Scientist: The target is a GIY-YIG nuclease family protein: MPSGTYYVYILASGLYGTLYIGVTNNVRTRVEQHRAGRGSIFVKQYGVTRLVHVEEFASSLEAIAREKQLKNWRRDWKIRLIEEANPDWSDLSHLL

The starting nanobody, numbered sequentially along its chain, is: EVQLVESGGGVVQPGGSLRLSCAASGFSFSLSNFYWYRQAAGIERELIASITSVGIAKYVDSVKGRFTISRDNSENTMYLQMNSLRAEDTGLYYCAAKDILEPPGDKYWGQGTLVTVSS

The predicted pose of the binder on its target:
């Protein structure tokens, strides 16, 4: 995978579940770390491991700004964002 | 000004193929999700395929294995390759887009391109 690319991603504990927003330069590796309990205490504690949304940015500044924006969005806006491209909340990790 | 312009529709026999194009301008192509909808006579417009800004594609069951959505960020164009066409695929095909940075809301829409599958 060519890189210099940054990702903002959303994990969910399940359909309409608890959401976790993160930023990384390697989304596949970061999701695997979360699933193994090595990524975040919050993710491990609440089982928030399903990748339900991914965005790609050319710079870390853009990705960090987007992460901050999403963390400030209302929960219903985050749900609608997820459902715009992933209405069944399927795990996207297999499609990376 | 936002524009989505579909092209590539036409008349084709069952079992045939068509490739639809959606040329986009006036918004960030690379930061947008894209969608193909189709509308048969007397039926509401239905989503048939989507592709995210990162290239993740999804399809409804009726087109899986026959249709392929793709995007070319360098050409600001999204495509729908339609193979093994059936009479029930006849309809008006719309391109739609949503900039992921905008709050949830209405999509941008094209005017549609007609696909007719008949013997």
């Amino acid at each position: 995978m060519p890189s210099g690319t940054y990702y903002v991603y959303i994990l969910a504990s399940g359909l309409y579940g608890t959401l976790y927003i993160g930023v990384t330069n390697n989304v596949r590796t970061r999701v695997e770390q979360h699933r193994a309990g090595r990524g975040s205490i919050f993710v491990k504690q609440y089982g928030v491991t399903r990748l339900v949304h991914v965005e790609e940015f050319a710079s870390s500044l853009e990705a960090i700004a987007r992460e901050k924006q999403l963390k400030n969005w209302r929960r219903d806006w985050k749900i609608r964002l997820i459902e715009e491209a992933n209405p069944d909340w399927s795990d996207l990790s297999h499609l990376l | 000004e936002v524009q989505l312009v579909e092209s590539g529709g036409g008349v084709v026999q069952p079992g045939g193929s068509l490739r639809l194009s959606c040329a986009a301008s006036g918004f960030s192509f690379s930061l947008s999700n894209f969608y193909w909808y189709r509308q048969a006579a007397g039926i509401e417009r239905e989503l048939i395929a989507s592709i995210t800004s990162v290239g993740i594609a999804k399809y409804v069951d009726s087109v899986k294995g026959r249709f392929t959505i793709s995007r070319d960020n360098s050409e600001n164009t999204m495509y729908l390759q339609m193979n093994s066409l059936r009479a029930e695929d006849t309809g008006l095909y719309y391109c739609a887009a949503k900039d992921i940075l905008e709050p949830p809301g209405d999509k941008y829409w094209g005017q549609g391109t007609l696909v007719t599958v008949s013997s």

All structures and binding outcomes here are computed, with no experiment behind them.

The first step is P104M, at a CDR3 proline resting against target W73, W77 and R80. Is the variant expected to keep, gain or lose binding?

Colleague: Likely to lose a great deal. No reliable bound arrangement emerges. Perhaps the compact, rigid ring fits the tryptophans in a way flexible methionine cannot. The starting design remains the template, our best so far.

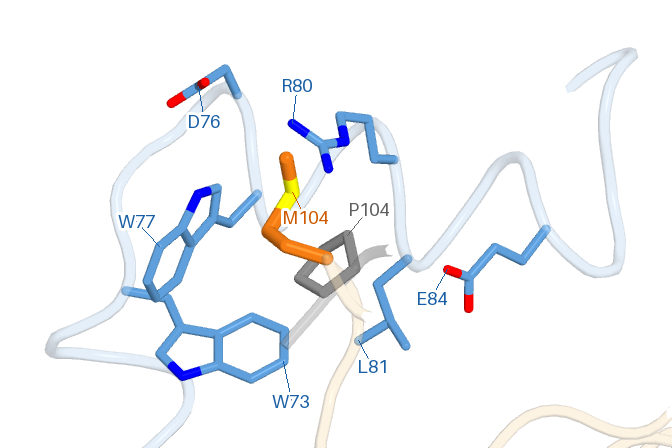
P104M laid onto the earlier pose, with the old side chain gray, the new one orange, and target residues including W73, W77 and R80 blue. In every panel, a dashed line is a polar contact in that particular model; only those that persist from model to model count as bonds in the text.

Scientist: Binder L31 in CDR1 touches target F57, and I56 in CDR2 touches target L92 and L95. Characterise the effect of L31I+I56L.

Colleague: Very unfavourable: predicted binding suffers, and the binder cannot be placed with confidence. Both mutations preserve hydrophobicity, so side-chain branching may matter, though neither can be blamed alone.

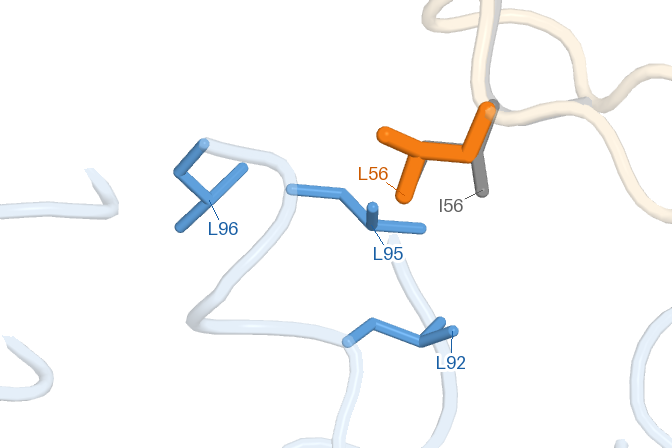
I56L beside target L92, L95 and L96.

Scientist: K98 in CDR3 lies against target E84. Does K98R bind more tightly than the template?

Colleague: Yes, it is predicted to, and it becomes the template. Arginine keeps the contact and adds a salt bridge to E84, although binder K58 loses its hydrogen bond to target S90. The broad guanidinium group probably reaches the carboxylate more easily.

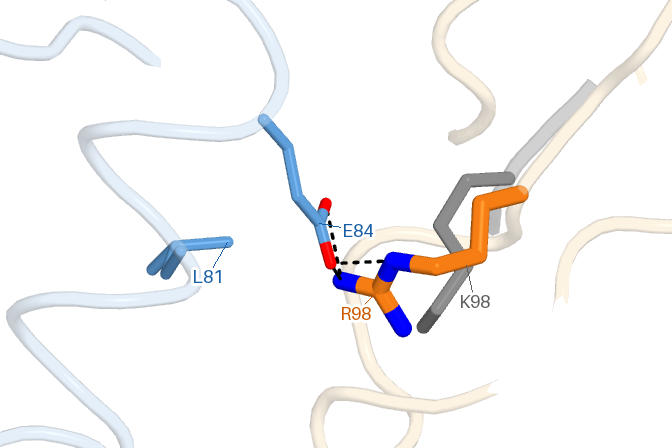
K98R beside target L81 and E84.

Scientist: R98K+D99L+P104G changes that arginine, the proline against the target's tryptophans, and binder D99, which has no lasting contact. Should it be avoided?

Colleague: Yes, predicted binding drops steeply, leaving no dependable complex. Giving up the salt bridge and loosening the loop with glycine could both contribute, and the part D99L plays is unknown.

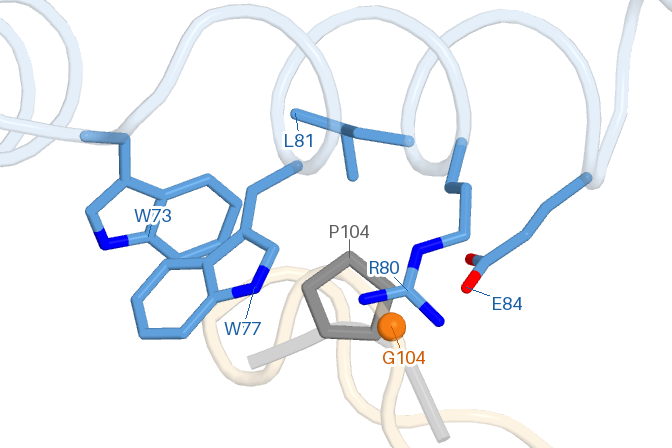
P104G laid onto the earlier pose, near target W73, W77 and R80.

Scientist: S53 in CDR2 only grazes the target strand at V54, E55 and E56. Would S53R keep, gain or lose binding?

Colleague: Likely to lose binding. Arginine hydrogen-bonds to the backbone of target V54, and binder T52 and I100 gain contact with target A85 and L81, respectively. But the binder's own V54 loses its packing along the strand, which suggests that the long side chain displaces a useful neighbour.

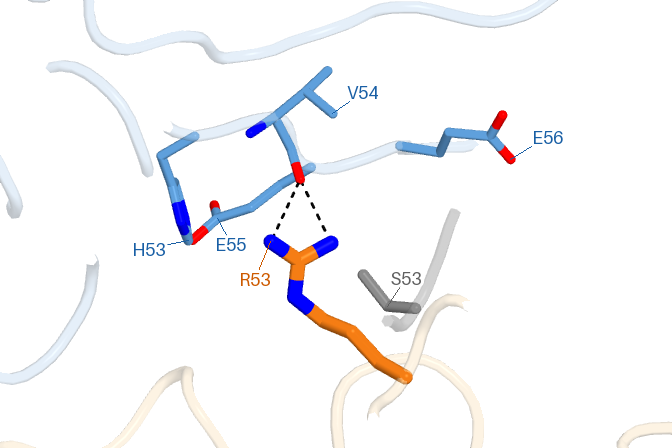
S53R beside target H53, V54, E55 and E56.

Scientist: Binder N33 skims target E84 and A85, and binder T52 skims A85. Binder I100 contacts target E55, and its backbone bonds to target R66. How would you characterise N33Y+T52H+I100L?

Colleague: Unfavourable: modelled binding suffers. Y33 settles against target E84 and A85, H52 meets target V54, and L100 keeps the isoleucine's contacts. Meanwhile, binder K58 shifts its hydrogen bond from target N86 to the A85 backbone, and binder I56 and L101 lose target L92 and F57, respectively. The added rings may nudge the binder out of position.

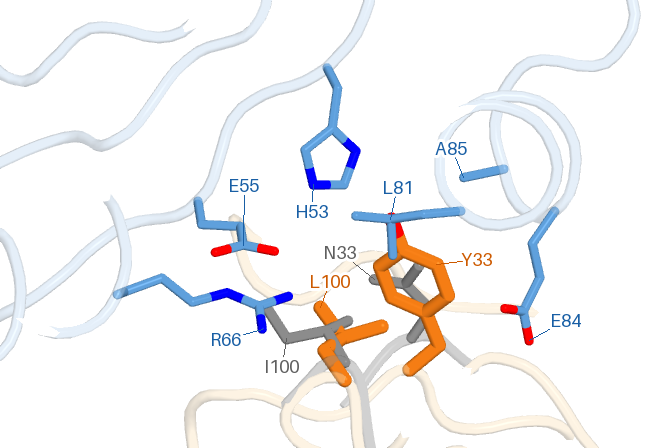
I100L and N33Y among target E55, R66, E84 and A85.

Scientist: Binder V54 lies along the target's V54 to E56 strand, and binder P103 leans on target W77. Does V54K+P103V bind more tightly?

Colleague: No, far less tightly by prediction, with no convincing placement. Lysine might seem suited to the strand's glutamates, but compact packing may matter more there. Losing the proline could equally be responsible.

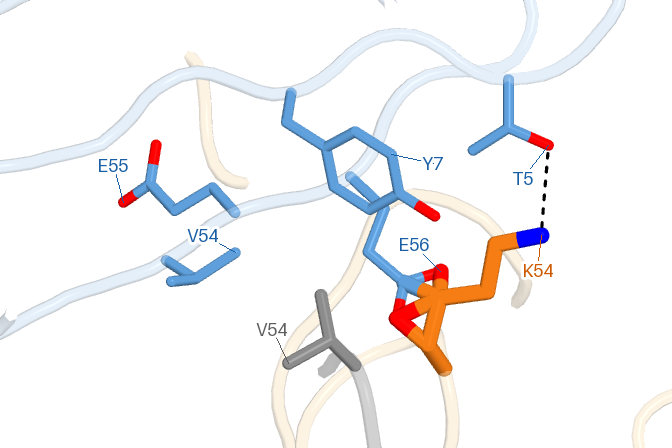
V54K near target Y7, V54, E55 and E56.

Scientist: Binder S53 brushes that strand, while K58 in CDR2 touches and hydrogen-bonds to target N86. Should S53T+K58R be avoided?

Colleague: No, it boosts predicted binding, and both mutations join the template. T53 still only brushes the strand. R58 trades N86 for packing against target P87 and a salt bridge with D88, and binder Y35 gains a hydrogen bond to the side chain of target E84. The new charge pair is a plausible cause, though neither mutation appears alone.

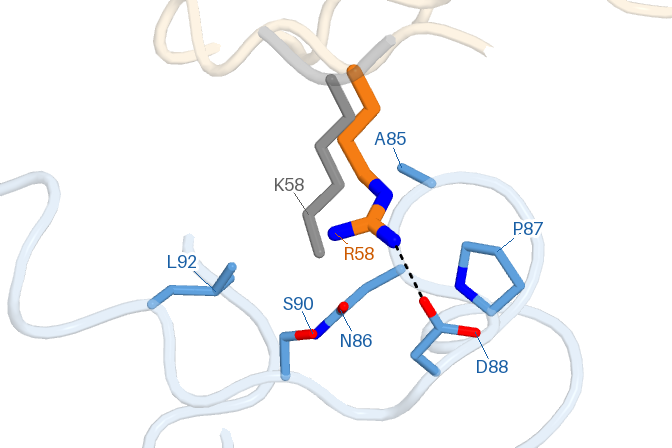
K58R beside target N86, P87, D88 and S90.

Scientist: E102 in CDR3 makes only glancing contact with target W73. Is E102I expected to keep, gain or lose binding?

Colleague: Likely to lose binding. Isoleucine hardly reaches W73 either. Binder P103 gains contact with target W73, and P104 with target L81, but binder Y35 loses its new bond to E84. Any cost seems indirect.

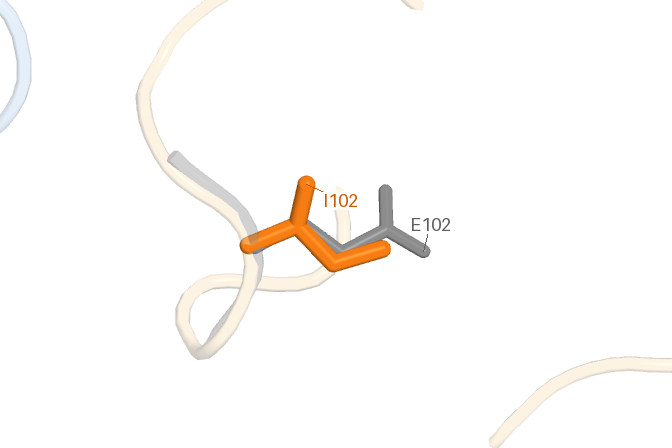
E102I, with no target residue near enough to draw.

Scientist: Binder L31 rests on target F57. Characterise the effect of L31Y.

Colleague: Neutral: computed binding is about the same, so the template stays. Tyrosine keeps F57 and adds a hydrogen bond to target E62, while binder Y35 loses its bond to the E84 side chain. Gain and loss may cancel.

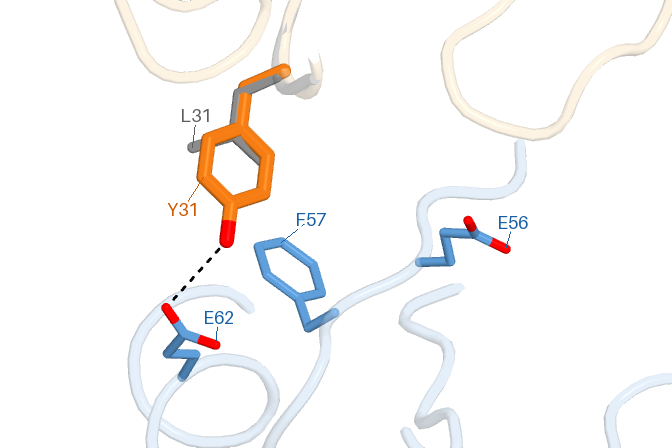
L31Y beside target E56, F57 and E62.

Scientist: Binder T53 sits at the fringe of target V54, E55 and E56. Does T53K bind more tightly than the template?

Colleague: No, it is predicted to bind much less tightly, and no trustworthy arrangement appears. Together with S53R, this suggests that long, positive side chains fit poorly here despite the nearby acids.

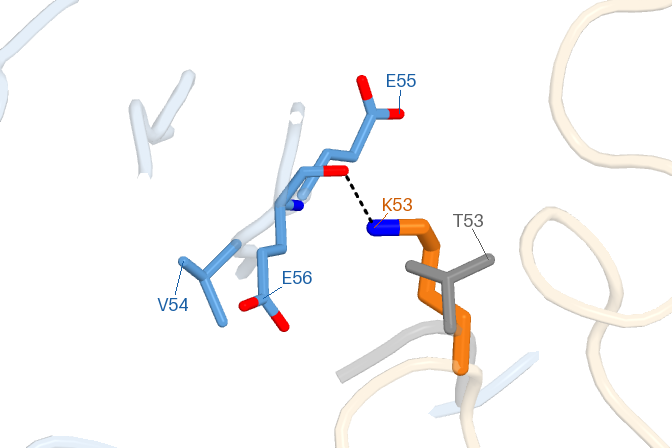
T53K beside target V54, E55 and E56.

Scientist: Binder P104 still nestles against target W73, W77 and R80. Should P104Q be avoided?

Colleague: Yes, expected binding drops sharply. Glutamine keeps packing only against W77, although its backbone and that of binder G105 bond to R80, and binder P103 gains W73. Binder L31 and L101 lose target F57, L101 loses its backbone bond to target Q69, and binder R98 comes close to the similarly positive R80. Proline probably both fills this site and shapes CDR3.

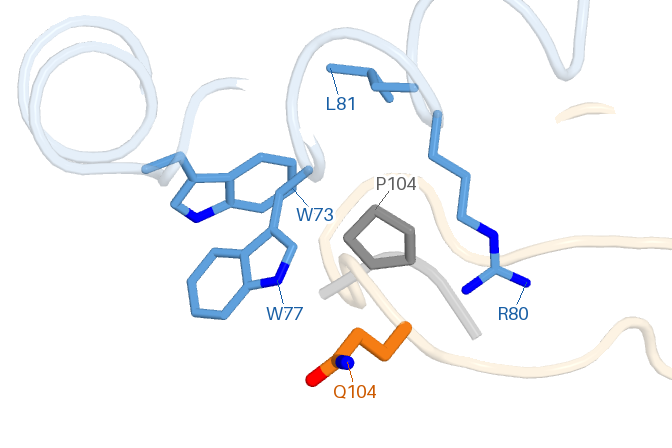
P104Q among target W73, W77, R80 and L81.

Scientist: Binder N33 lightly touches target E84 and A85, and binder I100 meets target E55 and R66. What is the effect of N33R+I100W?

Colleague: Strongly unfavourable in the prediction, with no settled complex to inspect. Crowding by the larger side chains is plausible, but their effects cannot be separated.

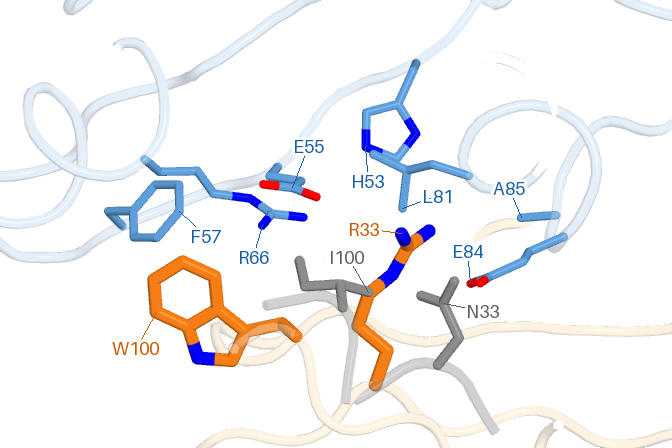
I100W and N33R among target E55, R66, L81 and E84.

Scientist: Back to binder E102, at the edge of target W73. Would E102S keep, gain or lose binding?

Colleague: Likely to lose binding. Serine also scarcely touches W73, and binder Y35 again loses its bond to the side chain of target E84. The local contacts do not explain why glutamate does better.

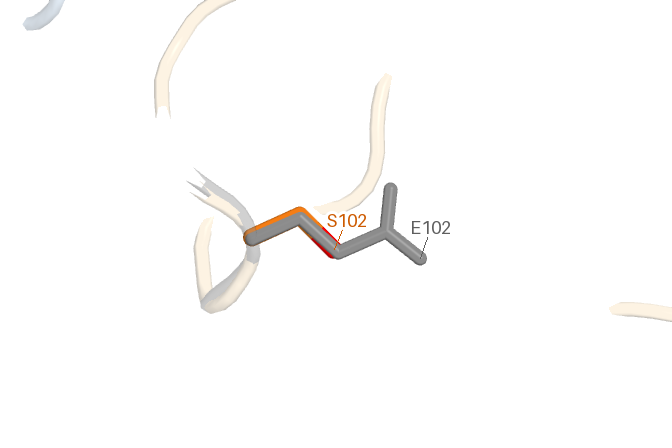
E102S, with no target residue near enough to draw.

Scientist: Y35 in CDR1 touches and hydrogen-bonds to target E84, while binder T52 and E102 graze target A85 and W73, respectively. Does Y35N+T52S+E102I bind more tightly?

Colleague: Yes, more tightly by prediction, and all three enter the template. N35 bonds to the E84 backbone, while S52 and I102 remain marginal. Binder N33 now packs against E84, binder S50 bonds to its backbone, and framework L47 meets target P87, though binder L31 and L101 lose target F57. Smaller residues at 35 and 52 may let this face sit closer. E102I alone was unfavourable, so its companions seem to outweigh or remove its cost.

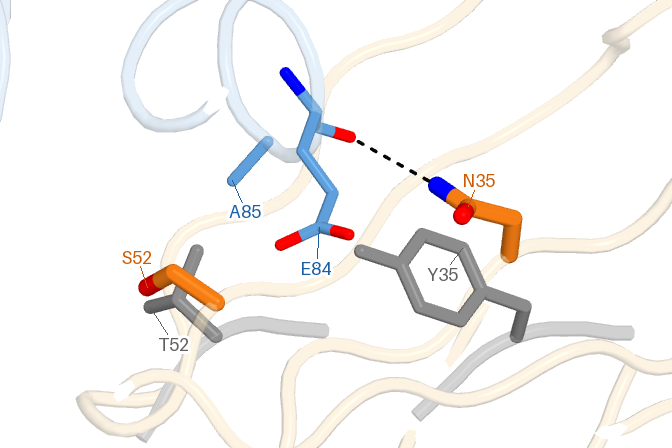
Y35N and T52S beside target E84 and A85.

Scientist: Binder R98 pairs with target E84. Binder P104 contacts target W73, W77 and R80, with a backbone bond to R80. Should R98K+P104G be avoided?

Colleague: Yes, modelled binding falls heavily, with no credible placement, so the template stays. The pair is damaging even without D99L, probably because it weakens the charge pairing and removes the ring.

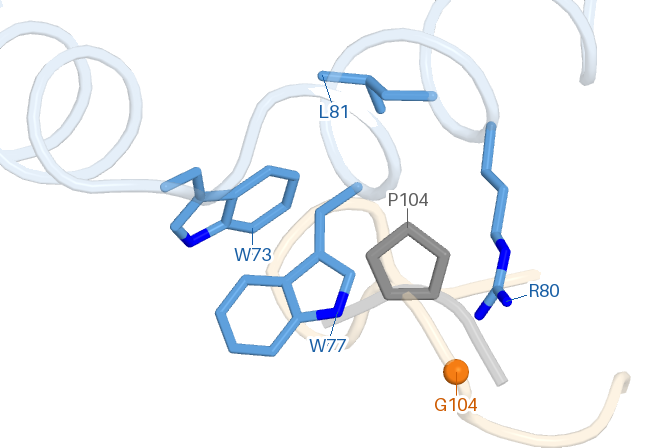
P104G beside target W73, W77, R80 and L81.

Scientist: Which design comes out best overall?

Colleague: The one carrying Y35N+T52S+S53T+K58R+R98 as its interface changes, where R98 comes from K98R, together with E102I. Its predicted binding is far better than the starting design's, and its interface is confidently modelled: EVQLVESGGGVVQPGGSLRLSCAASGFSFSLSNFNWYRQAAGIERELIASISTVGIARYVDSVKGRFTISRDNSENTMYLQMNSLRAEDTGLYYCAARDILIPPGDKYWGQGTLVTVSS

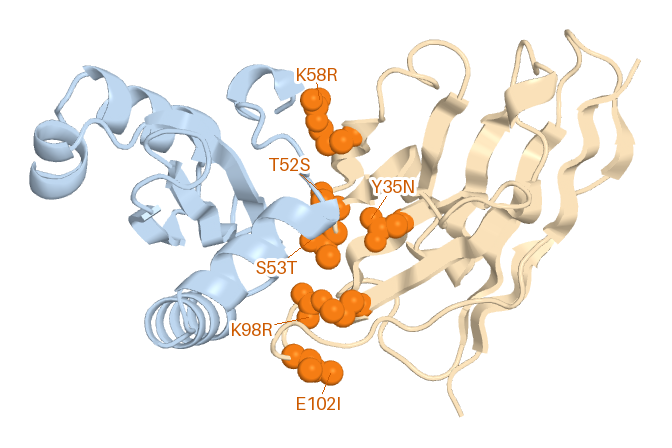
The final complex, with the target pale blue, the binder pale orange and the side chains that differ from the start as orange spheres.

Scientist: What does this target want from a binder?

Colleague: The predictions favour a polar network around target E84, with salt bridges from binder R98 and K107, a hydrogen bond from N33, and bonds to its backbone from the small N35 and S50. Arginine at binder 58 suits the target loop at P87, D88 and S90.

They also favour closely fitted nonpolar side chains. Binder P103 and P104 cover target W73 and W77, binder V54 lies along the target strand, and I56 meets target L92 and L95. Binder I100 packs against target E55 and L81, and L101 against target R66, with their backbones bonding to R66 and Q69, respectively. Binder 31 accepts leucine or tyrosine.

They disfavour replacing binder P104, placing long positive residues at 53, and changing E102 alone to isoleucine or serine. Bulky residues at 33, 52 and 100 also look risky, though that evidence comes only from combined mutations.